Mutating a nanobody against Imm1

The target was immunity protein Imm1 from Bradyrhizobium: MRAQFFDRQDATNPLNETVVDGSPALRRIINDTRQRQPFLSELVGTNDRKLLLGLGSGDGCVQFSSTDGAPPYLMAVGTIEHEGGGTQEFLMGDTSTPMPRRYCLPMEKVAEIAVAFLETGERSSSVEWEEI

The starting binder was a nanobody, numbered sequentially along its chain: QVQLQESGGGLVQPGGSLRLSCAASGRTDNILRMSWFRQAPGKEREFVAVALVKVPMTFYADSVQGRFTVSRDDAKNTVYLQMNSLKPEDTAVYYCAIKRREDSGSSYAYWGQGTQVTVSA

Predicted starting complex, target first:
């Protein structure tokens, strides 16, 4: 399916509203933003579902939810458990979101999950998901 | 186990503002989210806004985006809904609900009694 990209940290980003219809378009966005401070973005699907994507430098994150903003909110669980907790900060507008490292993922995994969403409209089965 | 008490409803003119509060007491550990819903007569209950606790984010229904603001005070286990630019279609009973990690599924197990908001000239 086709989705639209939205930068939720910077509303003036020229990438906003870009149609993402597969892996090449998605990976171009990820690469173009790789040097930024971590920030939150969205892929808004045509099926009333969306992904919130943490992009930029460092690790990313993925949340799956409805485009109308209603619960539930499902986070992809990272592959490495962090003892003692900790967070990675992601920017959204002028606000910083302290994301628990339990929900932080390698950017390659973020890309794989987002490609699966573009293909199926659903959560990837390659990771565990946890309601928040 | 968890008791929820809403307050702050009332009658207001179109364009006016109200601030709703919902205090949670009892077993308030492991709350994942605190949400506002509303139900107008003859309609299904609908989502309004949510404050996530573990990942501190907020989300809104399209119909209230930009007009309503949800916030919370962790020290008081209280969630607030600031409602600005109120319209007659915002008339409803407003309910507070919480979801804890231990609750199964996506359903809310704990609901308040509701507070009436009426917007009319």

Nothing here was measured; every structure and every effect on binding was predicted.

The first step put lysine in place of Arg33 in the binder's CDR1. The arginine lay against target Pro71 and Tyr73, formed a salt bridge with Glu131 and hydrogen-bonded to the backbone of Ile132. Given lysine, the binder was predicted to bind far worse. No reliable complex emerged, suggesting that positive charge alone was not enough here. The starting sequence remained the working design.

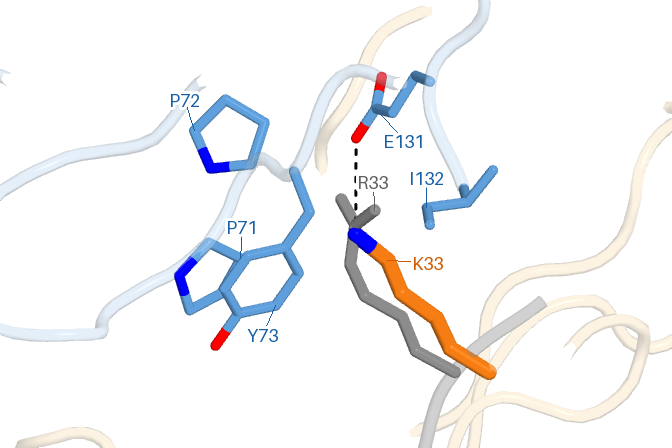
Lysine (orange) in place of binder Arg33 (gray), with target residues including Tyr73, Glu131 and Ile132 in blue. Dashes in these pictures mark polar contacts in a single prediction; a bond that most other predictions lack is treated as absent in the text.

Next came isoleucine in place of Val55 in CDR2, where valine touched target Met99, Pro100, Tyr103 and Ile132. The predicted effect was to leave binding about as it was, so valine stayed. Isoleucine kept those contacts and reached target Met75, apparently for little gain.

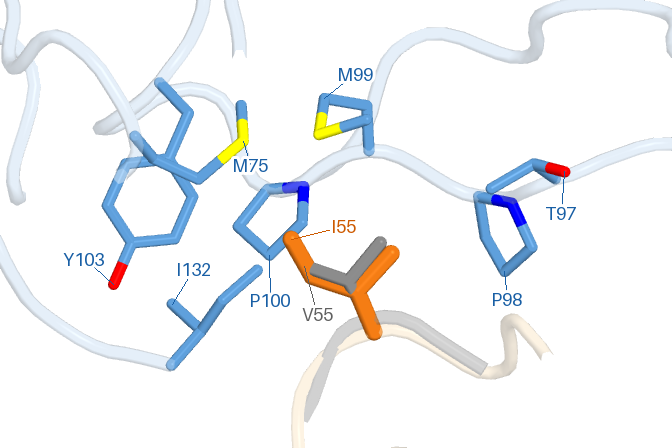
Isoleucine in place of binder Val55, near target Met75, Met99, Tyr103 and Ile132.

The third step tried phenylalanine in place of Arg33, again beside target Pro71, Tyr73, Glu131 and Ile132. This binder was predicted to fall far short of the working design and was dropped. It could not be placed with confidence; perhaps a rigid ring fitted the site poorly.

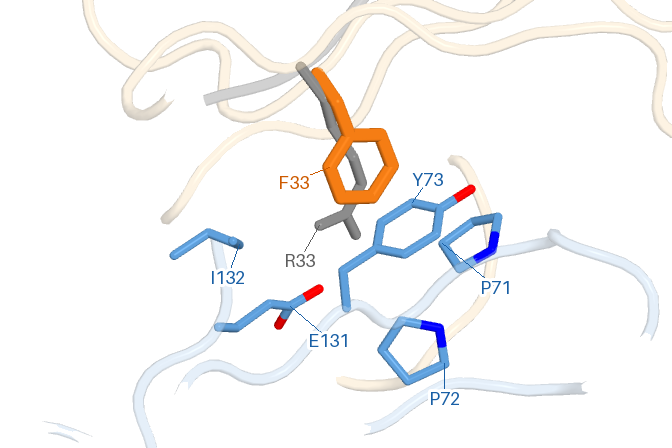
Phenylalanine in place of binder Arg33, near target Pro71, Tyr73 and Glu131.

Asparagine in place of Arg33 was then paired with aspartate in place of Pro56, a CDR2 residue resting on target Pro98. The predicted verdict was strongly favorable, and the pair entered the working design. Asn33 touched target Tyr73, while Asp56 only grazed target Thr97. The binder shifted, bringing its Lys54, Phe59 and Lys99 against target Ile132, Leu52 and Pro71, respectively. Its Phe47 left target Ala70 and Pro71, and its Arg101 lost a salt bridge to target Glu130. The new seating may have explained the gain, but neither mutation could be credited alone.

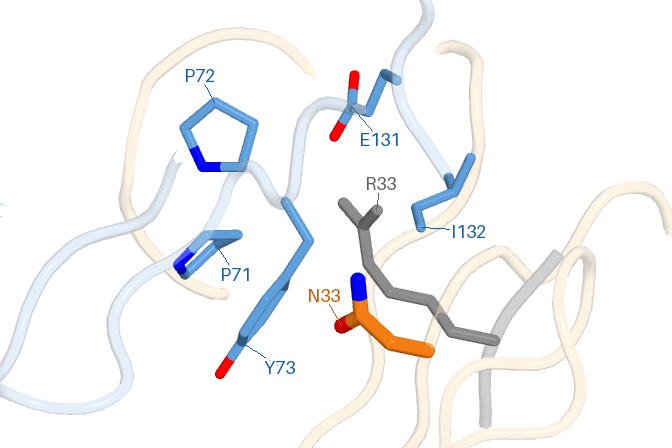
Asparagine in place of binder Arg33, near target Pro71, Tyr73 and Ile132.

The fifth step put leucine in place of Lys54 in CDR2 and asparagine in place of Lys99 in CDR3. The lysines formed salt bridges with target Glu130 and Glu131 and touched Ile132 and Pro71, respectively. With these mutations the binder was expected to bind worse, and both were discarded. Leu54 still met Ile132, Asn99 only skimmed Pro71, and binder Ser104 gained a hydrogen bond to Glu131. Losing both charges beside this acidic patch was the likely cost.

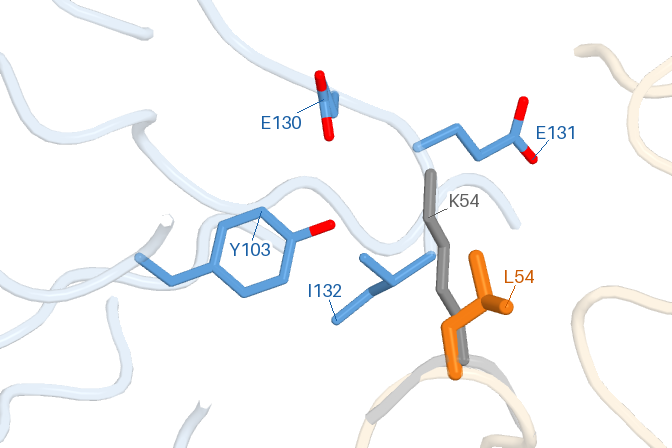
Leucine in place of binder Lys54, near target Tyr103, Glu130 and Ile132.

In CDR2, serine in place of Met57 came with methionine in place of Phe59. Met57 had touched target Leu52 and Thr97, and Phe59 target Leu52, Gln63 and Tyr73. The computed effect was to weaken binding, so neither was kept. Ser57 scarcely reached Thr97, and Met59 held only Gln63 and Tyr73. Uncovering the target's hydrophobic Leu52 probably outweighed a new salt bridge from binder Asp62 to target Arg8.

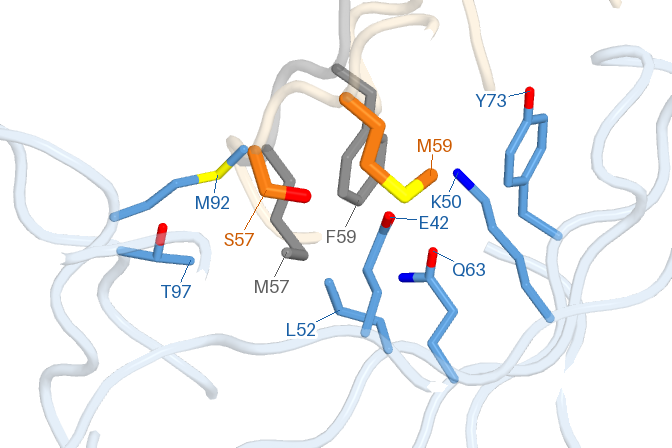
Serine in place of binder Met57 and methionine in place of Phe59, near target Leu52, Tyr73 and Thr97.

The seventh step put glutamate in place of Val50, a CDR2 residue lying against target Tyr73. This binder trailed the working design by a wide predicted margin and was set aside. No dependable structure resulted, plausibly because burying a charge against an aromatic ring is costly.

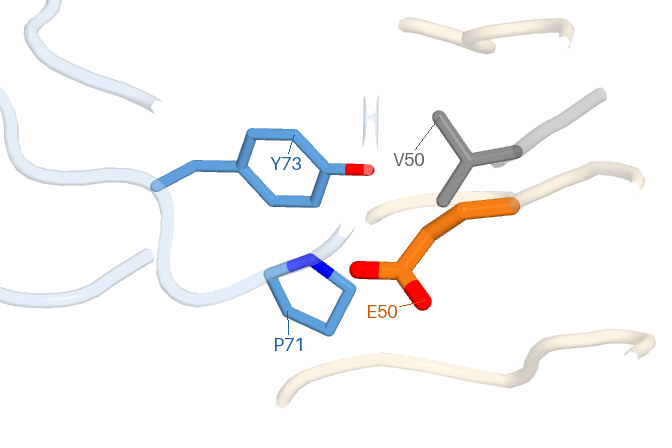
Glutamate in place of binder Val50, near target Pro71 and Tyr73.

Asparagine then went in place of both Met57 and Phe59, which together covered target Leu52, Gln63, Tyr73 and Thr97. The prediction was strongly unfavorable, and the working design stood. Asn57 brushed Thr97, while Asn59 hydrogen-bonded to target Tyr73 and the Gly69 backbone. The binder moved, gaining contacts around target Pro71 through Phe47 and Val50 but losing packing by Asn33, Lys54 and Lys99. Hydrogen bonds seemed a poor substitute for nonpolar bulk here.

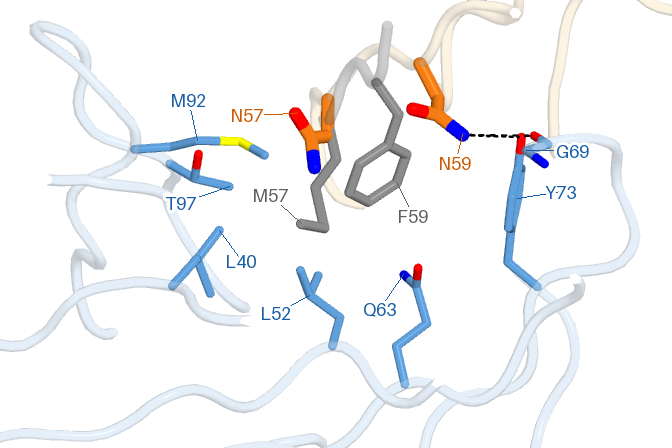
Asparagine in place of binder Met57 and Phe59, near target Leu52, Gly69, Tyr73 and Thr97.

The ninth step combined phenylalanine in place of Val55 with valine in place of Ser106 in CDR3. Val55 sat among target Met99, Pro100, Tyr103 and Ile132, whereas Ser106 grazed target Ala70, Pro71 and Pro72. Given this pair, the binder was predicted to bind far worse, and it was dropped. There was no trustworthy complex to inspect. Crowding at position 55 was plausible, though the mutations were not separated.

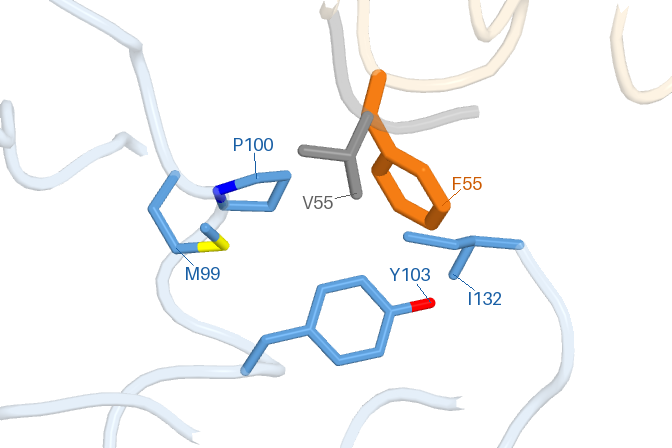
Phenylalanine in place of binder Val55, near target Met99, Pro100, Tyr103 and Ile132.

Next came leucine in place of Asn33, which touched target Tyr73, and valine in place of Lys54, which met target Glu130 and Ile132. Together they left predicted binding about the same and were not adopted. Leu33 touched target Pro71 and Tyr73, and Val54 kept Ile132 without the salt bridge. Binder Arg101 and Tyr108 gained hydrogen bonds to the target backbone, so gains may have offset losses.

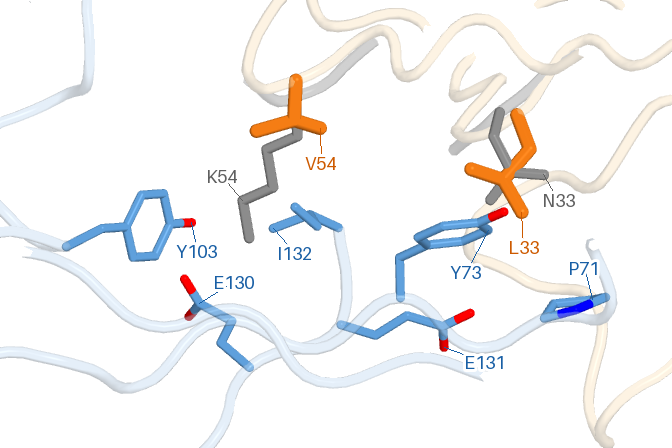
Leucine in place of binder Asn33 and valine in place of Lys54, near target Tyr73, Glu130 and Ile132.

The eleventh step put arginine in place of Lys99, which leaned on target Pro71 and paired with Glu131. This binder was predicted to outbind the working design and replaced it. Arginine kept the same partners, so the contacts did not explain the gain; its longer reach and broader charged group may have suited the glutamate.

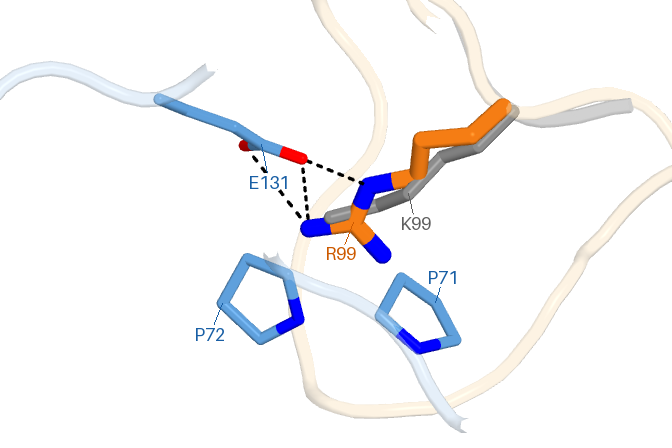
Arginine in place of binder Lys99, near target Pro71, Pro72 and Glu131.

Leucine in place of Val55 was then joined with tyrosine in place of Ser107 in CDR3. Val55 touched target Met99, Tyr103 and Ile132, and Ser107 just reached target Pro71. The computed verdict was strongly unfavorable, and neither was retained. The binder found no convincing placement. Leucine, unlike valine and isoleucine, does not branch at the beta carbon and may have fitted poorly, but the bulky tyrosine could also have been responsible.

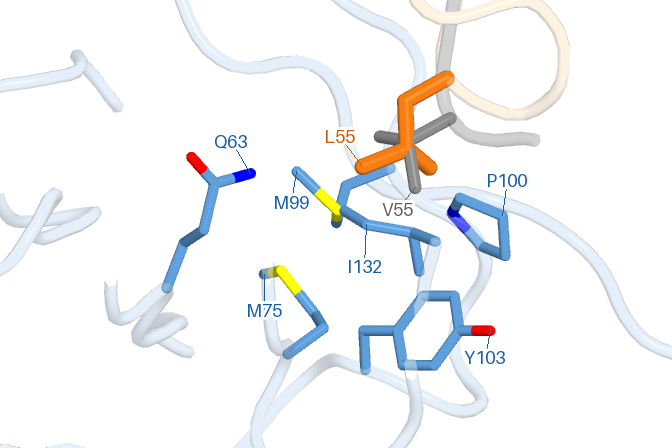
Leucine in place of binder Val55, near target Met99, Tyr103 and Ile132.

The thirteenth step put isoleucine in place of Leu32, a CDR1 residue against target Glu131 and Ile132. With isoleucine, the binder was expected to bind far worse, so leucine stayed. Both contacts survived, while elsewhere binder Tyr108 left target Pro71, Phe47 changed partners and Asn33 gained a hydrogen bond. These changes did not readily explain so large a loss.

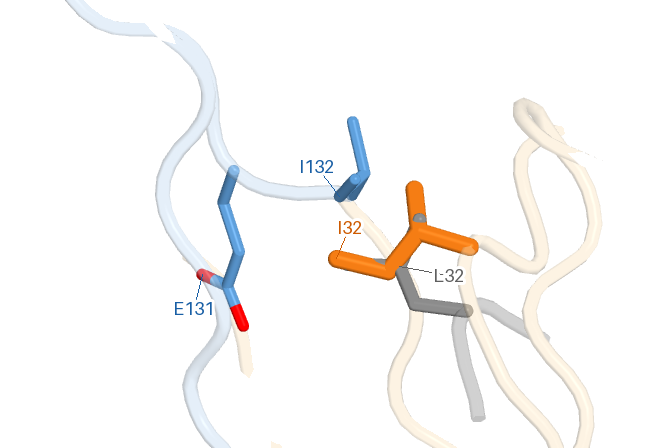
Isoleucine in place of binder Leu32, near target Glu131 and Ile132.

Then came asparagine in place of Ser107, at the fringe of target Pro71. It left predicted binding essentially unchanged and was not carried forward. Asparagine made the same glancing contact, probably too slight to matter.

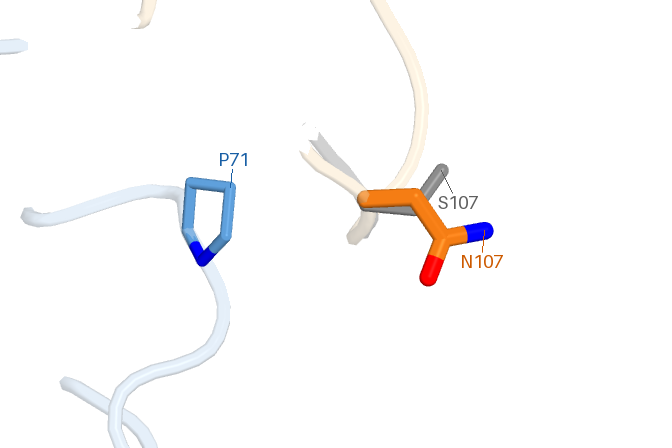
Asparagine in place of binder Ser107, near target Pro71.

The fifteenth step put phenylalanine in place of the binder's Leu52, which lay in CDR2 against target Tyr73 and Ile132. This binder was predicted to outbind the working design and was kept. The ring had the same partners and perhaps filled the space between them more fully. Binder Asn33 also gained a hydrogen bond to the Ile132 backbone, and Val55 and Asp56 settled onto target Pro100 and Pro98, respectively.

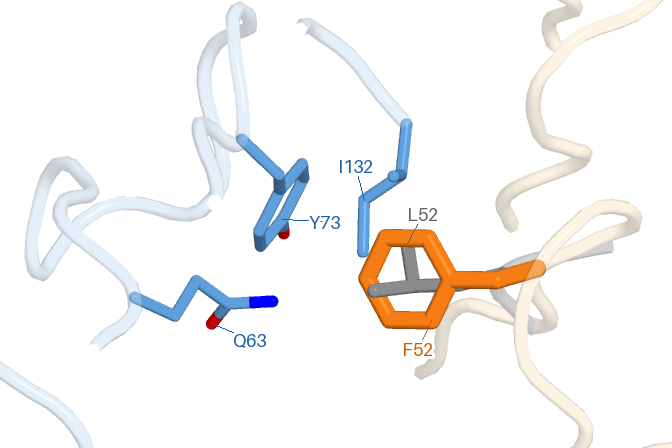
Phenylalanine in place of binder Leu52, near target Gln63, Tyr73 and Ile132.

The best design carried Asn33, Phe52, Asp56 and Arg99, had a confidently modelled interface, and was predicted to bind far better than the start: QVQLQESGGGLVQPGGSLRLSCAASGRTDNILNMSWFRQAPGKEREFVAVAFVKVDMTFYADSVQGRFTVSRDDAKNTVYLQMNSLKPEDTAVYYCAIRRREDSGSSYAYWGQGTQVTVSA

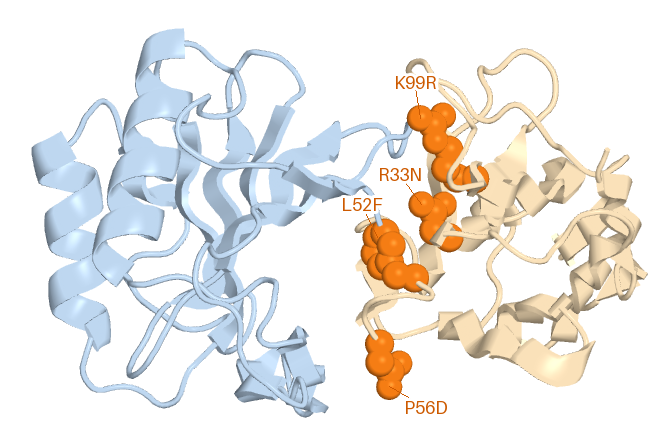
The final complex, with the target pale blue, the binder pale orange and the mutated side chains as orange spheres.

Against Imm1, the predictions favored a largely nonpolar CDR2: Val50 and an aromatic Phe52 against target Tyr73, valine or isoleucine at position 55 beside target Met99 and Tyr103, and Met57 and Phe59 over target Leu52. They also favored binder Leu32 against target Glu131 and Ile132, and positive charge facing the acidic patch, particularly Arg99 at Glu131. Asn33 and Asp56 were favored as a pair.

They disfavored glutamate at binder position 50, isoleucine at 32 and, in the starting design, lysine or phenylalanine at 33. Paired mutations also argued against small polar residues at 57 and 59, removing the charges at both 54 and 99, and, less certainly, leucine or phenylalanine at 55.